An arginine sat on one helix of our target, with a tyrosine a turn before it and a phenylalanine next door: a positive charge between two aromatic rings. The target was a carboxymuconolactone decarboxylase family protein from Microbacterium, and its partner was a 65-residue minibinder.

The target sequence was: MTTRLNRIDSADLIGAAAELYSRYTTGERAKPGASFSLITADGQLTGPPATWMLNPDLGLRMEQLGYGVRFELTLSPRYREIVILMVAEREDSPFERYAHHQAARQAGLTFDEIAMLDAGDFMGVDEREQVLITTTKAIFACGALTAAEWDAAEKLLGRSAILEIVTLVGWYRLMALQLRVFEIEPPS

The starting binder was: RRRRSRYTAEEIIRLAREYEAEYVRVMAENDDPDSPAVRRIRRKLREVHRDANDSGVSLWPIWFF

Predicted complex (target, then binder):
Amino acid sequence: MTTRLNRIDSADLIGAAAELYSRYTTGERAKPGASFSLITADGQLTGPPATWMLNPDLGLRMEQLGYGVRFELTLSPRYREIVILMVAEREDSPFERYAHHQAARQAGLTFDEIAMLDAGDFMGVDEREQVLITTTKAIFACGALTAAEWDAAEKLLGRSAILEIVTLVGWYRLMALQLRVFEIEPPS
Amino acid sequence: RRRRSRYTAEEIIRLAREYEAEYVRVMAENDDPDSPAVRRIRRKLREVHRDANDSGVSLWPIWFF
């Protein structure tokens, strides 16, 4: 357990803190064999929502944006998980890798593709995925696209997809940063 | 206005999982983000997300990091 968060005593929670905590403790924490849990056996939160307890009003806004980046993209779930795992590798975020391996499998990535993404070696299966990957890498390297990079991305993916790639990179870098600054590790 | 959902917390979670699986399938089968199938599943996702939030039901880790 990190020393950079307040230990939660649920009996002491009030207002927005109680609301945010209850949103993460209902329904999932009592299920045996859950592959992914945000609450520990002693009632503490883990993952980025643990940091959001420091400002629950802001945390509730981040929850809404997380919904948008998961379900309101034109990018397919496969493309979304490719970008997410690329961010996880770039940021060296074990929590993000842990959290997104199952989602990546469900989105149609094979175990071999996920292993390549974790190693930074995935090259894509076709021209559209190659452009997705090169666009993501350009954003990592420069925070911008050259005219040639823009034209390739716009032609094969479209302007909405470019916005979504930028948004995914920023969002999952923010999640990785919260995890790292607050020293939050994946469940053991 | 009815604050209490007809669904229990367990039913909300089950629907959220079912709708996410449908979303993955629909997005794999449809290139057009405006297709009726995509719009329909996104509507279902929005409704169950709203129901969960209104009921204080966590959809994490199903839907969020």
């Amino acid at each position: 357990m990190t020393t950079r968060l307040n230990r939660i005593d649920s009996a002491d929670l009030i207002g927005a803190a109680a609301e945010l905590y209850s949103r993460y403790t209902t329904g999932e924490r009592a299920k045996p064999g859950a592959s992914f849990s945000l609450i520990t056996a002693d009632g503490q939160l883990t993952g980025p929502p643990a940091t959001w307890m420091l400002n629950p009003d802001l945390g509730l806004r981040m929850e809404q944006l997380g919904y948008g980046v998961r379900f309101e993209l034109t990018l397919s779930p496969r493309y979304r998980e490719i970008v997410i795992l690329m961010v996880a590798e770039r940021e060296d975020s074990p929590f993000e890798r842990y959290a997104h391996h199952q989602a990546a499998r469900q989105a149609g990535l094979t175990f071999d593709e996920i292993a390549m993404l974790d190693a930074g070696d995935f090259m894509g299966v076709d021209e559209r995925e190659q452009v997705l990957i090169t666009t993501t890498k350009a954003i990592f390297a420069c925070g911008a696209l050259t005219a040639a990079e823009w034209d390739a991305a716009e032609k094969l993916l479209g302007r909405s997809a470019i916005l979504e790639i930028v948004t995914l990179v920023g969002w999952y870098r923010l999640m990785a940063l919260q995890l790292r600054v607050f020293e939050i590790e994946p469940p053991s | 206005r009815r604050r209490r959902s007809r669904y229990t917390a367990e039913e909300i979670i089950r629907l959220a999982r079912e709708y996410e699986a449908e979303y993955v399938r629909v997005m794999a089968e449809n290139d057009d983000p405006d297709s009726p199938a995509v719009r329909r599943i996104r509507r279902k996702l929005r409704e169950v997300h709203r129901d969960a939030n209104d009921s204080g039901v966590s959809l994490w880790p199903i839907w969020f990091f």

Every structure and outcome here was computed, and none was checked by experiment. A script made each variant by mutating the running best, initially a design that could not be placed on the target with confidence.

The first mutation was H49R, in the binder's second helix, where the histidine had no reliable contacts. Its predicted consequence for complex formation was about nil, and it was dropped. The arginine formed a salt bridge with target E63 and lay against Y67, but the target's positive R23 was close by, perhaps offsetting the attraction.

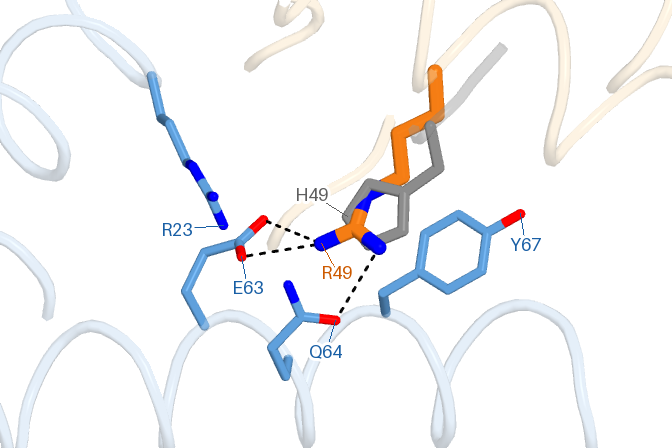
Binder mutation H49R, with the old side chain gray, the new one orange, and target R23, E63, Q64 and Y67 blue. Dashes in these pictures mark polar contacts in a single prediction; the description keeps to bonds found in a majority of the models.

N53I replaced a polar residue in the same helix, also without known partners. Compared with the running best, it produced roughly equivalent predicted binding and was set aside. The isoleucine rested on target R23, apparently too little to matter in this design.

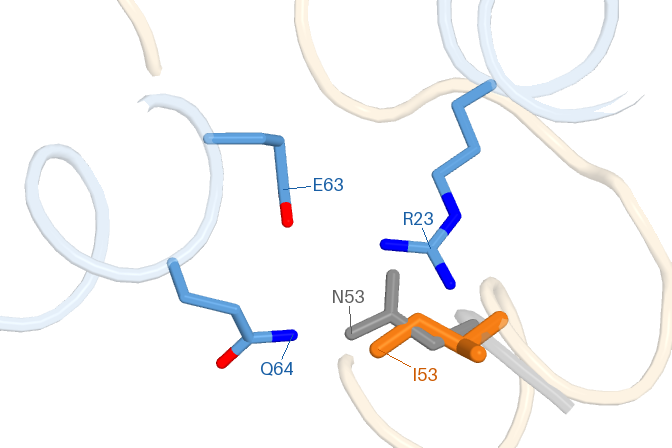
N53I, with target R23, E63 and Q64.

I13N in the first helix came with W60R in the tail loop, and neither old residue had a defined contact. This variant was predicted to bind worse. It found no dependable placement either, so contacts could not explain the loss.

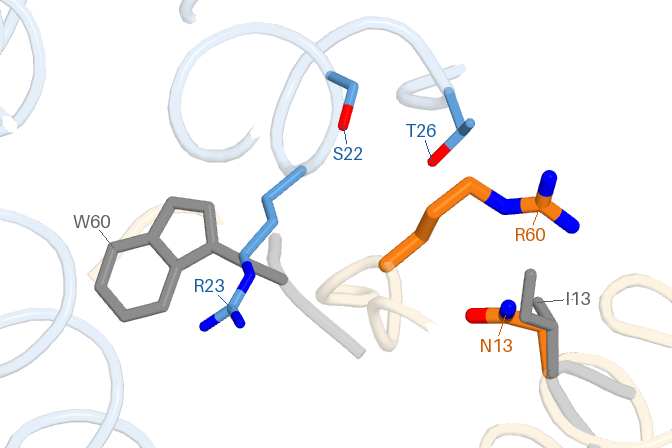
W60R and I13N near target S22, R23 and T26, with the old binder laid onto the new pose.

E20K reversed a charge in the first helix, whose partners were still unknown. Carrying it, the modelled complex appeared less stable than the running best. Its geometry stayed uncertain, but the result suggested that the acid was useful.

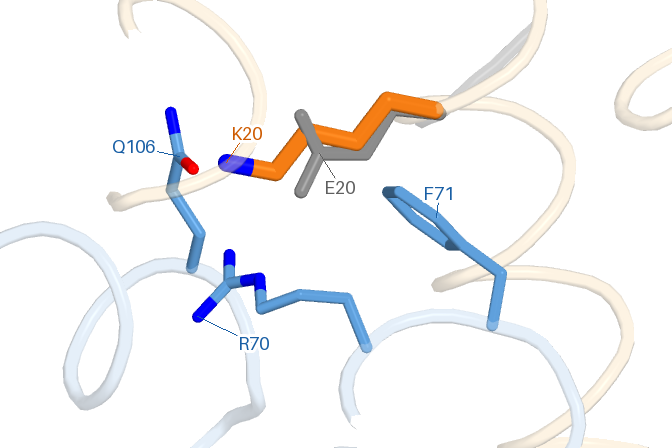
E20K, with target R70, F71 and Q106.

R46F and N53H put rings at two second-helix positions with no established contacts. The predicted consequence was a loss. With the binder still unplaced, neither mutation could be singled out.

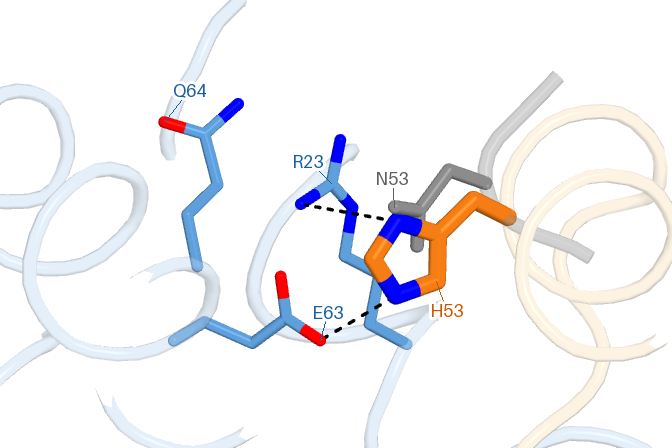
N53H, with target R23, E63 and Q64.

F65I changed the binder's terminal phenylalanine, which had no assigned partner. It produced about the same predicted binding and was not kept. The isoleucine made no lasting contact with the target.

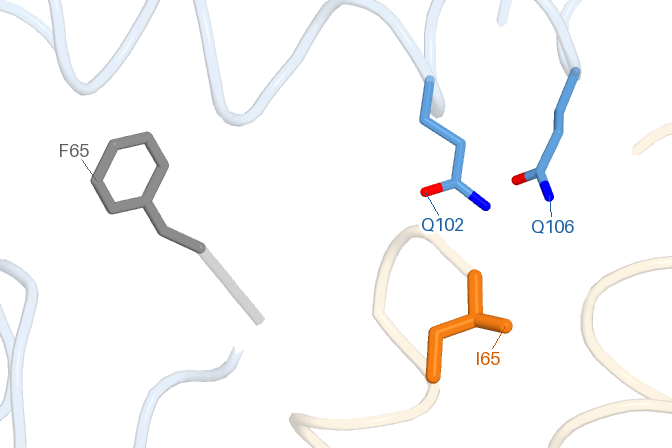
F65I near target Q102 and Q106, with the old binder laid onto the new pose.

N53T swapped the unplaced second-helix asparagine for a small, branched side chain. The variant was predicted to bind much as before, and offered no trustworthy structure to interpret. The starting design remained the running best.

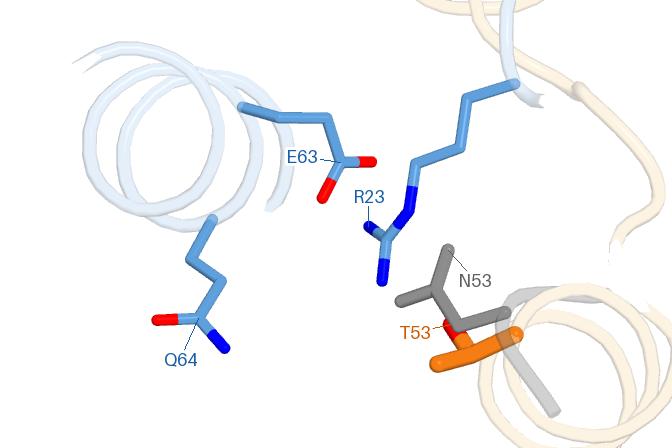
N53T, with target R23, E63 and Q64.

V24N put an amide in the first helix, replacing a valine with no defined contacts. The modelled complex appeared more stable, and this became the running best. The binder now had a clear placement, with the asparagine against target P77 and hydrogen-bonded to the backbone of Q106. Valine's side chain cannot make that bond, which plausibly helped fix the helix in place.

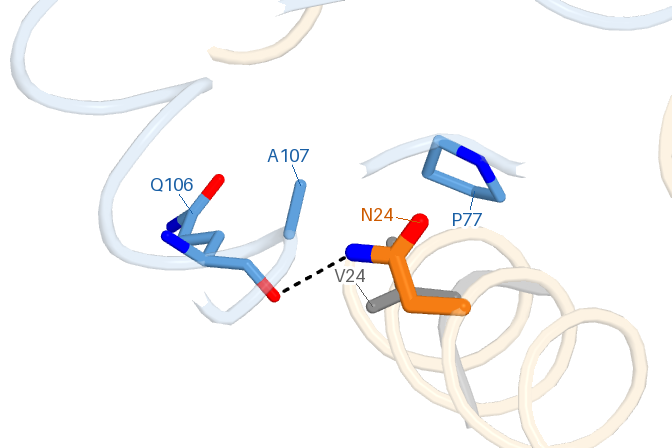
V24N, with target P77, Q106 and A107.

Next came E20R with I62K. Binder E20 had formed a salt bridge with target R70 and leaned on F71, while the tail's I62 only grazed R70. The predicted consequence was a large loss, and the placement became uncertain again. Two new positive charges near R70 probably repelled it, although their effects were not separated.

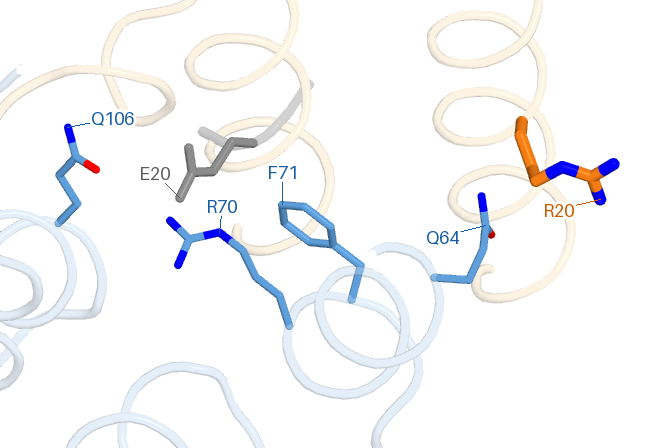
E20R near target R70 and F71, with the variant laid onto the earlier design's pose.

Y23M and F64W changed two aromatics. In the first helix, Y23 had touched target F71 and P77 and hydrogen-bonded to the F71 backbone; in the tail, F64 had rested on target A99. The pair produced far looser predicted binding, with no reliable placement. Methionine lacks tyrosine's ring and hydroxyl, and tryptophan may have been too bulky; either could have been responsible.

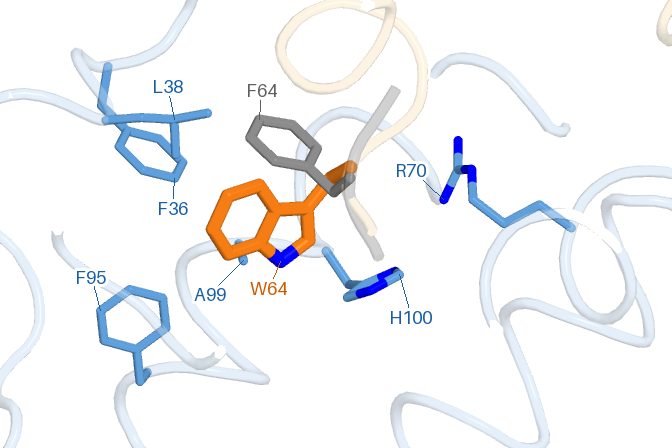
F64W, with target F36, R70, A99 and H100.

R42K came with W63F. The second helix's R42 had hydrogen-bonded to the backbones of target F71 and L73 and touched E72, while the tail's W63 lay against target Y67 and F71. This variant was predicted to bind better, and both mutations were kept. The lysine retained the L73 bond, and the phenylalanine both aromatic partners. Binder Y23 lost its hydrogen bond, but binder W60 gained one to the target's F36 backbone, and binder F65 reached target P49 and Y172. Perhaps the smaller ring let the tail settle, though neither mutation was tested alone.

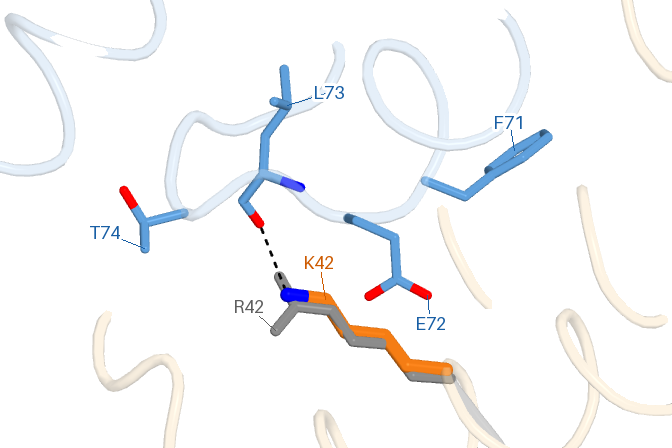
R42K, with target F71, E72, L73 and T74.

G56K and F64G both fell in the tail. The backbone of G56 had bonded to target T26; F64 had bonded through its backbone to target R70 and pressed against R70, H100 and A103. The modelled complex appeared more stable, and both were carried forward. The lysine touched target S22, and the new glycine kept the R70 bond. Binder W60 moved from target F36 and L38 to Y24 and E63, hydrogen-bonding to the latter. Glycine's flexibility may have allowed that shift, but the credit belonged to the pair.

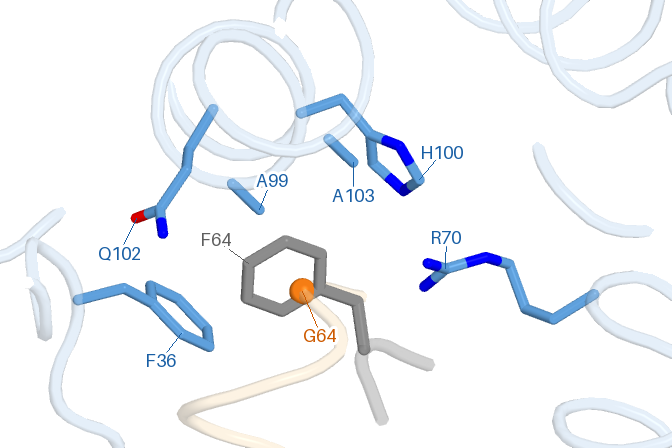
F64G, with target R70, H100 and A103.

F63L removed a tail ring that sat on target F71, at a residue whose backbone bonded to R70. The predicted consequence was a large loss. Leucine kept both contacts, yet binder S58 lost its backbone bond to target T26, and binder W60 lost its bond to target E63 and its contact with Y67. The flat ring seemed to support the arrangement of the whole tail.

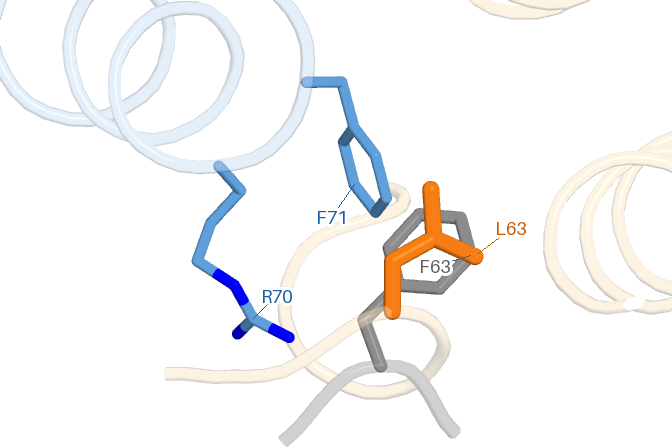
F63L, with target R70 and F71.

H49R returned, now with I62V. Binder H49 had hydrogen-bonded to target E63 and touched Y67, while binder I62 had no persistent partner. The pair produced far looser predicted binding. The arginine again bridged to E63 near the target's positive R23, and the valine found no partner. Despite some new tail contacts, binder S58 and W60 lost their bonds to target T26 and E63. Arginine may have competed with W60 for E63, though a contribution from the valine could not be excluded.

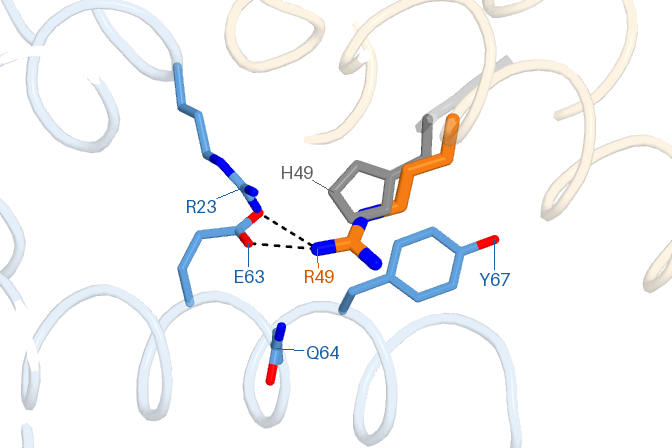
H49R, with target R23, E63, Q64 and Y67.

N53D came with S58N. Binder N53 had leaned on target R23, while the tail's S58 nestled along target Y24 to T26, bonding to the backbones of R23 and T26. This variant was predicted to bind much worse. The aspartate gained a salt bridge to R23 but approached the target's negative E19. The new asparagine bonded to the backbones of target R23 and Y24 but not T26, and binder W60 left target G66 and Y67. Charge repulsion or crowding in the loop could have outweighed the new bridge.

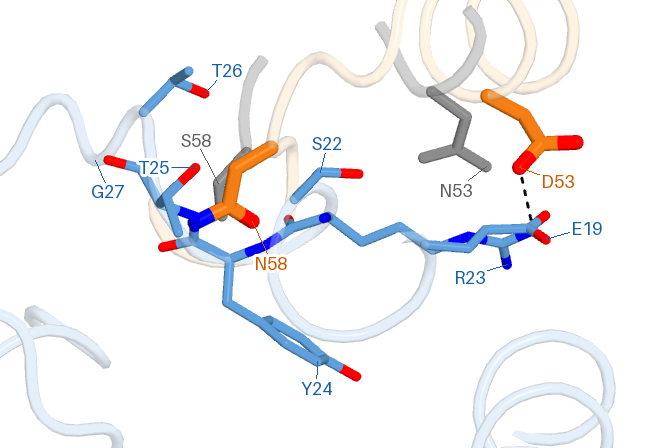
S58N and N53D, with target E19, R23, Y24 and T26.

N53I was then tried again, replacing the asparagine that lay on target R23. The modelled complex appeared more stable, and it became the running best. Isoleucine kept that contact, and binder K42 gained one with target E72. A hydrophobic side chain probably suited the arginine's carbon stem, a benefit that may have needed the surrounding interface in place, since the same mutation had been neutral earlier.

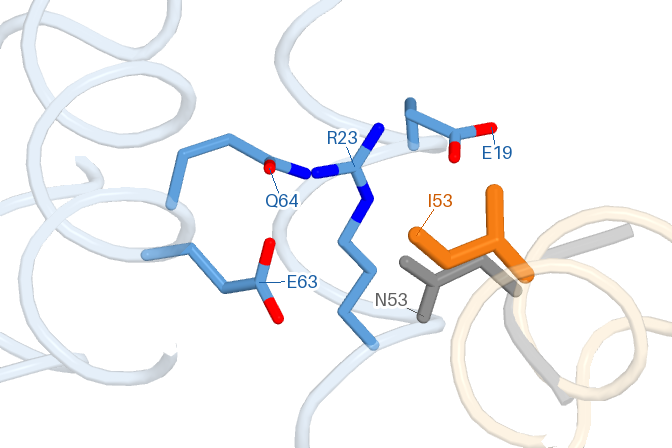
N53I, with target E19, R23, E63 and Q64.

E20A trimmed away the glutamate that paired with target R70 and touched F71. The predicted consequence was a loss. Alanine held neither partner, and binder R17 and W60 lost hydrogen bonds to target P32 and E63. Together with the lysine and arginine variants, this pointed to a need for negative charge here.

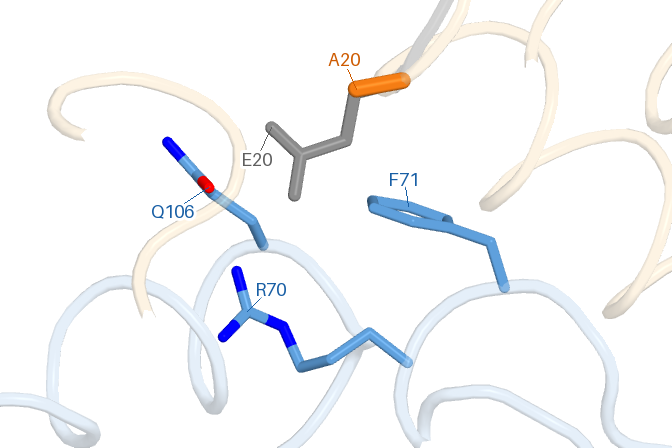
E20A, with target R70, F71 and Q106.

The best design overall carried V24N, R42K, N53I, G56K, W63F and F64G. Its predicted binding was far better than the start's, and its interface was modelled with confidence.

Its sequence was: RRRRSRYTAEEIIRLAREYEAEYNRVMAENDDPDSPAVRRIKRKLREVHRDAIDSKVSLWPIFGF

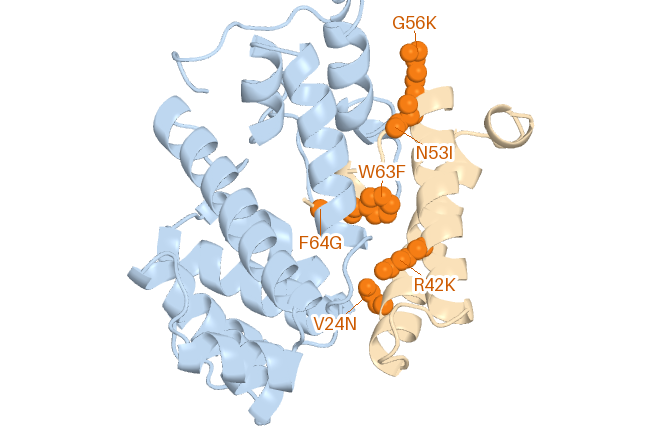
The final complex, with the target pale blue, the binder pale orange, and side chains that differ from the start as orange spheres.

So what did this target want from a binder? The predictions favored surrounding that opening arginine, target R70, with an acid at binder position 20 and the tail backbone at 63 and 64. They favored aromatic rings at binder 23 and 63 against target F71, and an asparagine at 24 to reach the target's Q106 backbone. Along the second helix, they favored histidine at 49 beside target E63 and Y67, and hydrophobic isoleucine at 53 on target R23. Lysines at 42 and 56 and glycine at 64 were supported only as parts of paired mutations.

In the favored tail, a small serine at 58 followed the target's backbone, W60 lay among target Y24, E63 and Y67, and F65 occupied a hydrophobic patch that included target L38, F95 and M175. The predictions argued against removing or reversing the charge at binder 20 and against leucine at 63. Less directly, they argued against new salt bridges that also brought like charges together, and against changes that loosened the tail's hydrogen bonds to target T26 and E63.